Scientist: The starting design is a nanobody against a nucleoside phosphorylase domain-containing protein from Campylobacterota. How does it sit?

Target: MILCAGRNETFDFAKPVGVGLVESAITLTQYILEEKPAFLFFVGTAGSYGKFAPLDILLSHNASNIELAFLQDACYTPLQTTIEAKIPHVSRGTTHPLVNVNSSNYITTNEALAKKMLENDRDIENMEFFSILSVANHFNLPCSGLFVVTNYCNENAHDDFLKNHAKAKELITLHVEKNMKI

Starting nanobody: DVQLVESGGGSVQAGGSLRLSCAASGKGGIILIMGWFRQAPGKEREGVAAGETIDGLLYYADSVKGRFTVSLDNAENTVYLQMNSLKPEDTALYYCAALVVKRRSGGRHGSIDYWGQGTQVTVSS

Structure prediction before any mutation:
Amino acid sequence: MILCAGRNETFDFAKPVGVGLVESAITLTQYILEEKPAFLFFVGTAGSYGKFAPLDILLSHNASNIELAFLQDACYTPLQTTIEAKIPHVSRGTTHPLVNVNSSNYITTNEALAKKMLENDRDIENMEFFSILSVANHFNLPCSGLFVVTNYCNENAHDDFLKNHAKAKELITLHVEKNMKI
Amino acid sequence: DVQLVESGGGSVQAGGSLRLSCAASGKGGIILIMGWFRQAPGKEREGVAAGETIDGLLYYADSVKGRFTVSLDNAENTVYLQMNSLKPEDTALYYCAALVVKRRSGGRHGSIDYWGQGTQVTVSS
């Protein structure tokens, strides 16, 4: 089952799970219980914390939920904030870099906080992947993600997203189309 | 319709080797992910090895790491499972599975899971 966020990030080959941590976890759980898929693969766009440039194609099987308030010493959590796919289907020897994703219900627009995310070994952000991996691991399903960068996490994040979004969707589609034809 | 056909199963003594193959055929599509699953009698089906077809196989179950190797032949639309140092615990029905993307969906989804019928592997002590 190929998954996407939905809204502006739809693909003919992907099922929309909803935007953000709550909706995506609920919707994916329903899909798994109804359809009993063999594989999960998430595709989407991402914001870069600075290491990767717009239109870079990246793979991942690692996600965190690190809040910006944690980086500002304004909170703590008893929860485990990082998850690895129990069963990845992308790894070393890939054609694209393997990266660490941070997921939150908010988009980072502060460059100084984006730099702190890099210092915490987070490369990119999206709004779903932490929930996607959490659900996949709960059901013991193979799961990984493909991401195309649309923006740096700075004051221009929204404008750069709008500028690059159509090309990023095209690059995702081209990656899927390069696989084994039958 | 897409078909997955497994072959190469059989009986071998412990410490022996077998090579499974799974050939994909049928009407057009793109195989995004291929993998091997197994089911022993009275047990739940488990994943053995899986991966994206462009980048090769990425997962091995802990019980098979270092003994099993998967490889892909894009020209033949075939995935292989090389099984070395076989143990009696590896006795199972082995299934090929694939996630297929359809360019022209005549149905409701652009992607579908396909399963082979399975090939028996029996390892005797």

Colleague: Every structure and outcome here is computed, and none is measured. Numbering runs sequentially along each chain, without an antibody scheme. CDR1 lies along the target's C-terminal tail, making backbone hydrogen bonds with Met180 and Ile182. CDR2 reaches that tail and the target's Ile87 to Thr95 stretch. CDR3 and nearby framework cover the target's Met1, Ile2, Phe13, Ala38 and Phe39.

Scientist: The first round is Val100Leu, in CDR3. What happens?

Colleague: It is predicted to be deleterious. Either side chain only grazes target Ile182, so the extra length adds little. Binder Leu32 loses its contact with target Asn179, but other contacts appear, leaving the cause unclear.

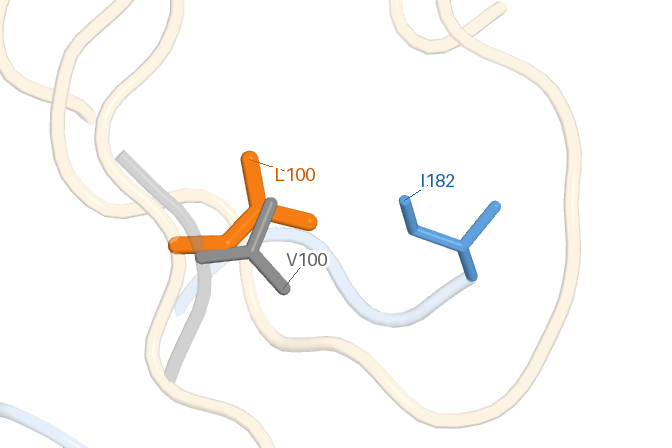
Val100Leu beside target Ile182, with the old side chain gray, the new one orange and target residues blue. Dashes in these pictures mark polar contacts in a single prediction; the description keeps to bonds found in a majority of the models.

Scientist: What about Tyr59Thr + Leu99Phe + Ser111Asp?

Colleague: That is predicted to be strongly deleterious, with no reliable placement of the nanobody. Originally, Tyr59 in CDR2 rests on target Ile87, Leu99 on target Met1 and Phe39, and Ser111 hydrogen-bonds to the backbone of target Phe13. This round cannot separate the edits.

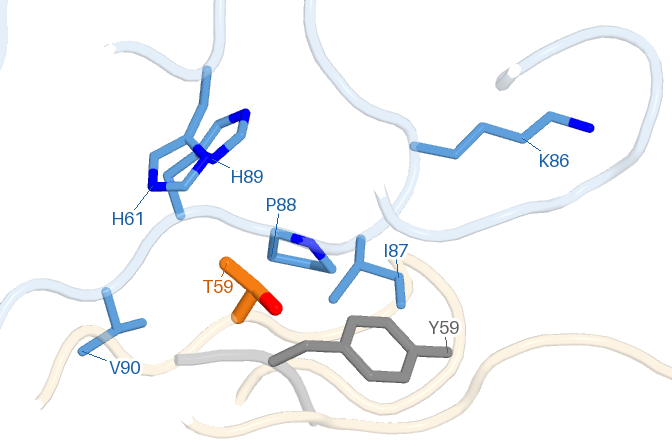
Tyr59Thr near target Ile87, Pro88, His89 and Val90.

Scientist: And Ile30Leu + Tyr59Thr + Leu99Phe?

Colleague: Again the set is predicted to be severely deleterious, and no dependable pose emerges. Ile30 in CDR1 starts against target Glu177 and Asn179. Serine stays at binder position 111 this time, so suspicion falls on the shared edits.

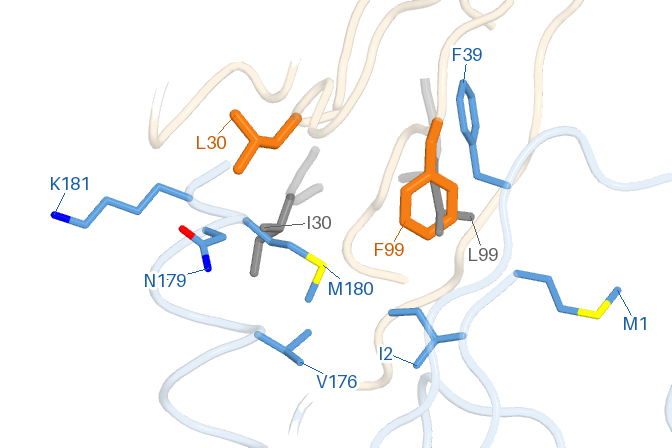
Ile30Leu and Leu99Phe with target Met1, Ile2, Phe39 and Asn179.

Scientist: How does Ile30Leu + Leu58Phe + Leu99Tyr fare?

Colleague: It is predicted to be deleterious. Tyr99 keeps leucine's partners and adds target Ile2, but Leu30 moves to target Lys181, and Phe58 gives up leucine's contact with target Val90. The pose shifts, and CDR1 loses its backbone bonds to target Met180 and Ile182, a plausible cost.

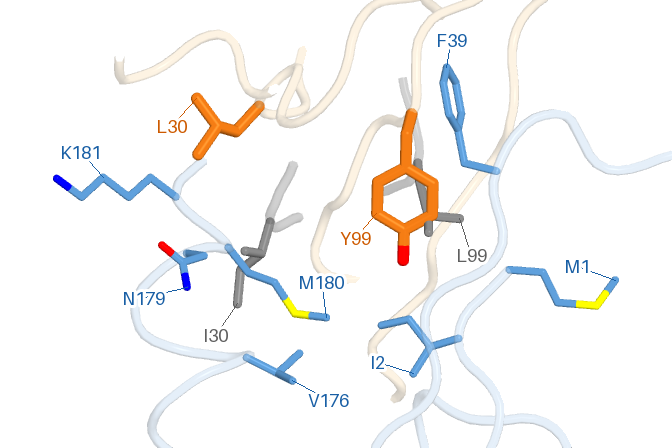
Leu99Tyr and Ile30Leu with target Met1, Ile2, Phe39 and Lys181.

Scientist: What does Ile31Tyr do alone?

Colleague: This CDR1 edit is predicted to be highly deleterious. Ile31 lies against target Met180 and Ile182 while pairing its backbone with Met180. Tyrosine yields no trustworthy pose, perhaps because its ring cannot fit while the backbones stay paired.

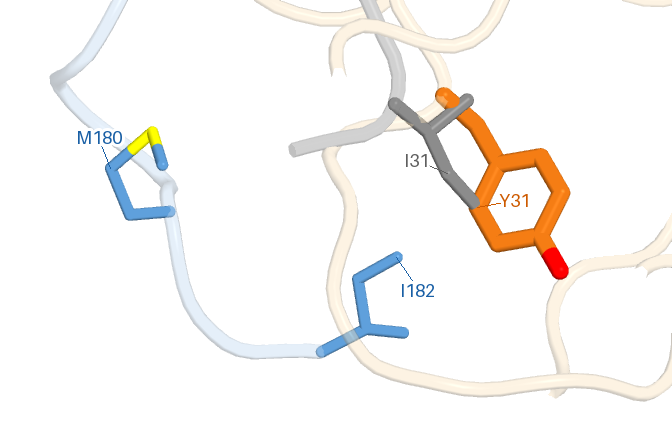
Ile31Tyr beside target Met180 and Ile182.

Scientist: And Leu99Phe by itself?

Colleague: The effect is predicted to be strongly deleterious, and the pose becomes uncertain. This edit could therefore account for both earlier failures containing it. Leucine's branched shape seems to suit target Met1 and Phe39, though bulk is an incomplete explanation, since tyrosine found a shifted pose alongside other edits.

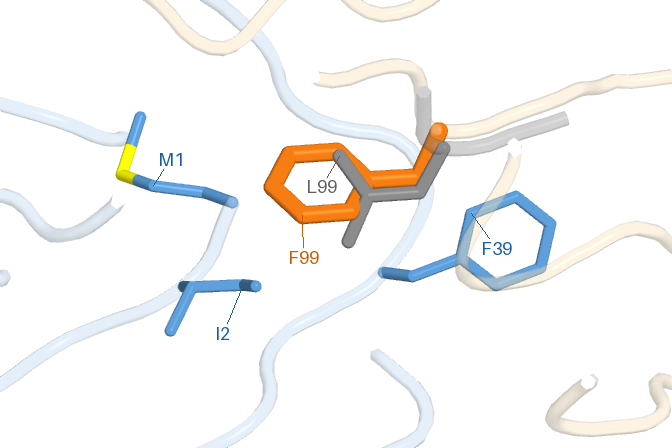
Leu99Phe near target Met1, Ile2 and Phe39.

Scientist: What comes of Ala50Phe + Thr53Tyr + His109Leu?

Colleague: The combination is predicted to be deleterious, with some doubt. Phe50 extends alanine's contact with target Phe39 to Ile87 and Pro142, and Leu109 reaches target Asp12 and Phe13, where histidine had no stable hold. However, Tyr53 loses threonine's hydrogen bonds to target Asn179 and Met180, which the added packing may not repay.

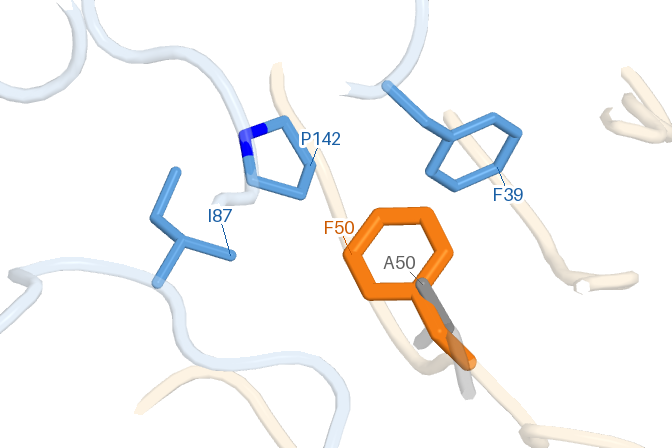
Ala50Phe among target Phe39, Ile87 and Pro142.

Scientist: How about Ile33Ala + Met34Phe + Ser111Met?

Colleague: Together they are predicted to be very deleterious, leaving no credible pose. The edits trim Ile33, which covers target Phe39, put a rigid ring where Met34 meets target Met180, and remove the serine hydroxyl beside target Phe13. Any could be responsible.

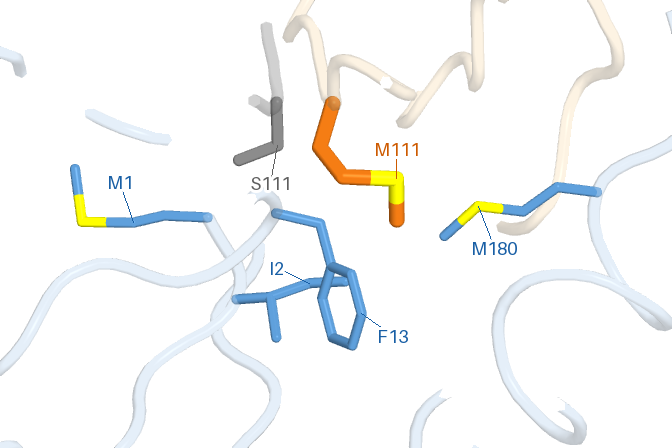
Ser111Met near target Met1, Ile2, Phe13 and Met180.

Scientist: And Ile30Phe + Ile33Tyr + Leu58Phe?

Colleague: This aromatic trio is predicted to be deleterious. Tyr33 spreads from target Phe39 onto Phe41, His89 and Val90, while Phe30 trades target Asn179 for Lys181 and Phe58 finds no lasting partner. CDR2 also loses hydrogen bonds to target Asn179 and Thr95, so the rings may be displacing their neighbors.

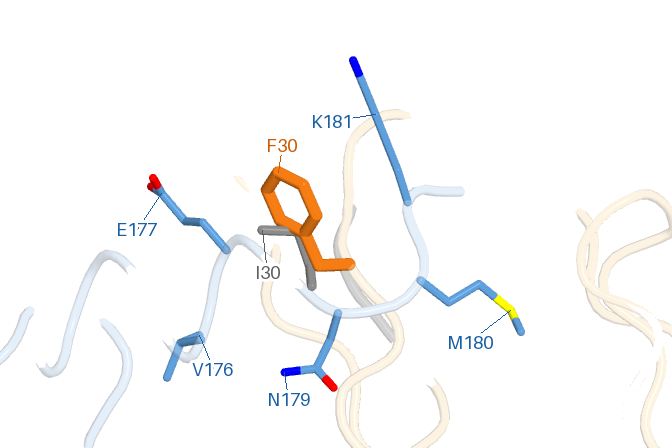
Ile30Phe near target Glu177, Asn179 and Lys181.

Scientist: What about Ser111Leu alone?

Colleague: It is predicted to be sharply deleterious, with no convincing pose. Serine sits against target Ile2 and bonds to the backbone of Phe13. Aspartate and methionine also appeared in failed sets, consistent with a tight spot that needs a small hydrogen-bond donor.

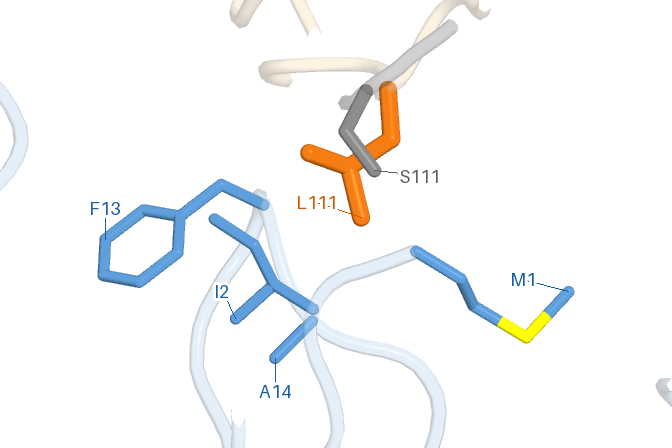
Ser111Leu beside target Met1, Ile2, Phe13 and Ala14.

Scientist: What happens with Leu58Thr + His109Arg + Asp113Glu?

Colleague: These are predicted to be beneficial, and they join the best design so far. Unlike histidine, Arg109 settles on target Asp12 and Phe13, forming salt bridges with Asp12 and Glu177. Glu113 keeps aspartate's backbone bond to target Ala38 and adds one to Phe39. Thr58 leaves target Val90 and just brushes His89. A long, positive side chain between acidic residues is an attractive explanation, but no edit is isolated.

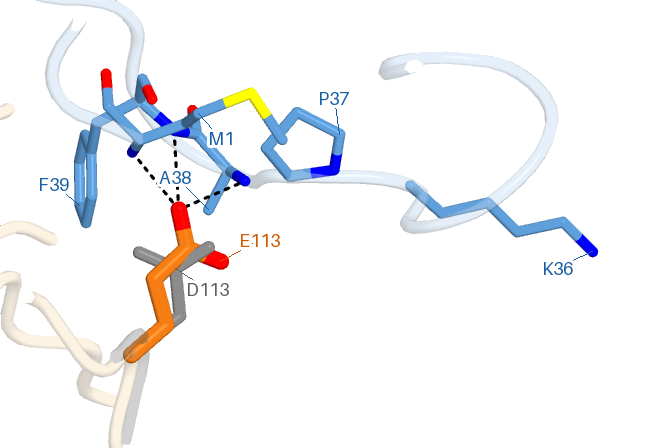
Asp113Glu beside target Pro37, Ala38 and Phe39.

Scientist: On that new background, what does Tyr59Arg do?

Colleague: It is predicted to be neutral and is not kept. Tyr59 now touches target Ile87 and Pro142 and hydrogen-bonds to Ser144. Arginine loses that bond but lies along target Pro88 and Pro142, so its long chain may partly substitute for the ring.

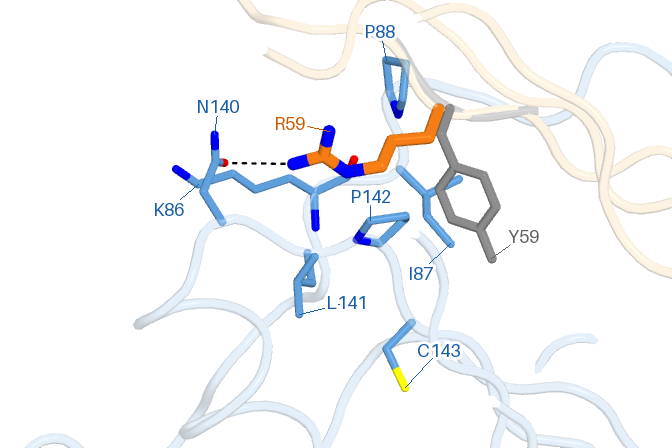
Tyr59Arg near target Ile87, Pro88 and Pro142.

Scientist: And Leu57Pro, also in CDR2?

Colleague: The swap is predicted to be neutral too, so leucine stays. Proline abandons leucine's packing on target Thr94 and Leu98, while binder Glu52 gains a hydrogen bond to target Asn179. That packing appears dispensable, or is compensated.

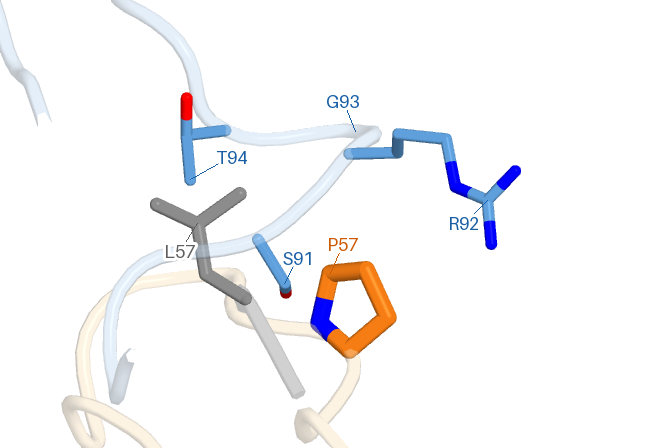
Leu57Pro near target Ser91 to Thr94, with the old binder laid onto the new pose.

Scientist: How does Ile30Ser fare?

Colleague: It is predicted to be beneficial and is carried forward. Isoleucine only leans on target Glu177 and Asn179, whereas serine hydrogen-bonds to the Glu177 backbone. CDR2 releases Asn179, and binder Ile54 picks up target Leu59. A small hydroxyl seems to suit this polar spot, and the greasy leucine and phenylalanine both came in losing sets.

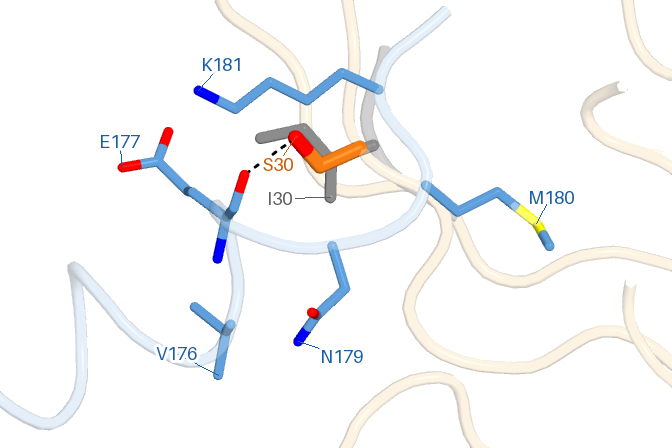
Ile30Ser near target Val176, Glu177 and Asn179.

Scientist: What about Gly110Trp, in CDR3?

Colleague: Despite its size, it is predicted to be neutral, and glycine remains. Both residues merely skim target Asp12 and Phe13. Binder Arg109 loses its salt bridge to Asp12, perhaps offset by Glu113 bonding to the backbone of target Met1.

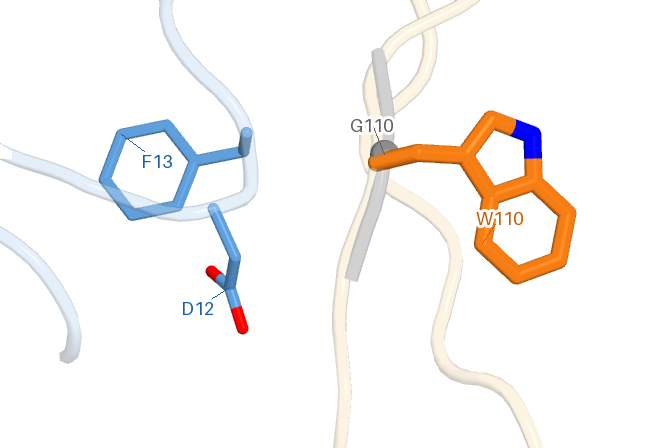
Gly110Trp beside target Asp12 and Phe13.

Scientist: And Ser30Gly + Glu52Gly + Tyr59Phe?

Colleague: Against the best design so far, this is predicted to be strongly deleterious. Each edit strips a hydrogen-bonding group: Ser30 bonds to target Glu177, and both Glu52 and Tyr59 to target Ser144. Gly52 also leaves target Phe41, though Phe59 still packs nearby. Binder Asp55 loses its bonds to target Thr95 and His96, suggesting a wider disturbance of CDR2.

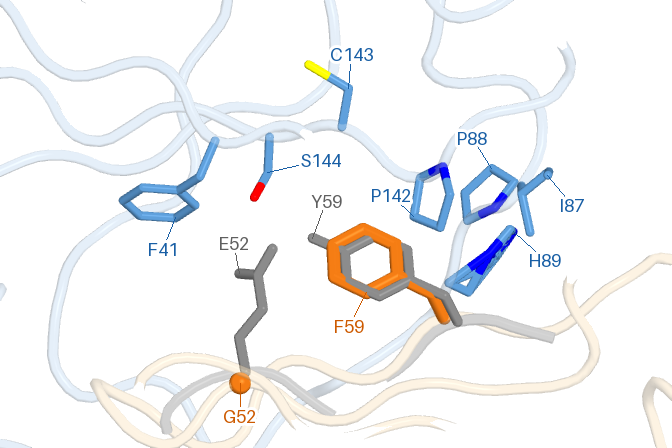
Tyr59Phe and Glu52Gly near target Phe41, Pro142 and Ser144.

Scientist: What does Gly26Val + Glu52Ser + Tyr59Thr give?

Colleague: A set that is predicted to be highly deleterious. Val26 loses glycine's faint touch on target Ile182, Ser52 switches to a backbone bond with target His89, and Thr59 makes no steady contact. The bonds to target Ser144 vanish, as does binder Gly29's bond to Ile182. Shorter CDR2 side chains may fail to reach, but blame cannot be assigned.

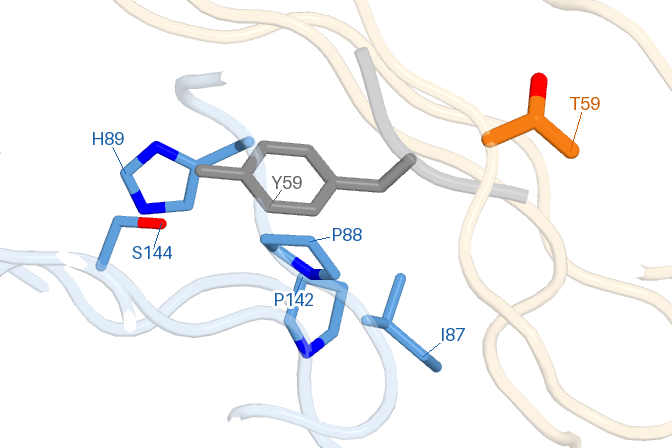
Tyr59Thr near target Ile87, His89, Pro142 and Ser144.

Scientist: Which design comes out best overall?

Colleague: The one carrying Ile30Ser + Leu58Thr + His109Arg + Asp113Glu. It is predicted to be far better than the start, with a confidently modelled interface.

Final nanobody: DVQLVESGGGSVQAGGSLRLSCAASGKGGSILIMGWFRQAPGKEREGVAAGETIDGLTYYADSVKGRFTVSLDNAENTVYLQMNSLKPEDTALYYCAALVVKRRSGGRRGSIEYWGQGTQVTVSS

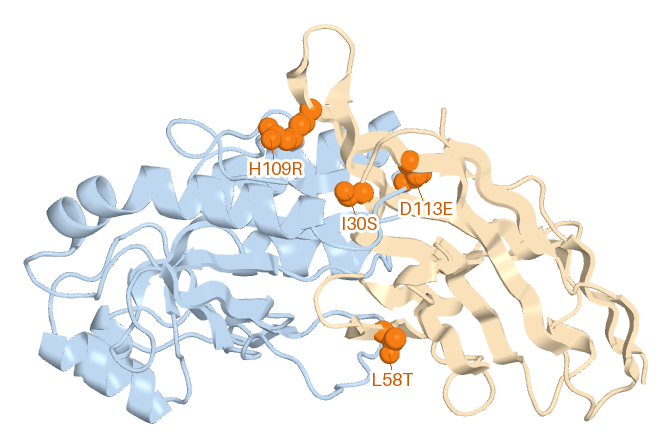
The final complex, with the target pale blue, the binder pale orange and side chains that differ from the start as orange spheres.

Scientist: So what does this target want from a binder?

Colleague: The predictions favor backbone pairing of binder Gly29 and Ile31 with the target's tail, and aliphatic side chains at binder positions 31 to 34 and 99 against target Met1, Ile2, Phe39, Phe41 and Met180. They favor serines at binder positions 30 and 111, where a small hydroxyl can reach target backbone.

With edits made only in combination, the evidence is weaker, but it supports Arg109 between target Asp12 and Glu177, Glu113 by target Ala38, and Glu52 reaching target Ser144. Binder Asp55 supplies further hydrogen bonds to target Thr95 and His96. Binder positions 57 and 110 tolerate the changes tried, and 59 accepts arginine.

The predictions argue against Ile31Tyr, Leu99Phe, Ser111Leu and Val100Leu, and against removing several hydrogen-bonding groups together. Extra hydrophobic bulk brings no predicted gain in these rounds, while well-placed polar groups appear in both improvements.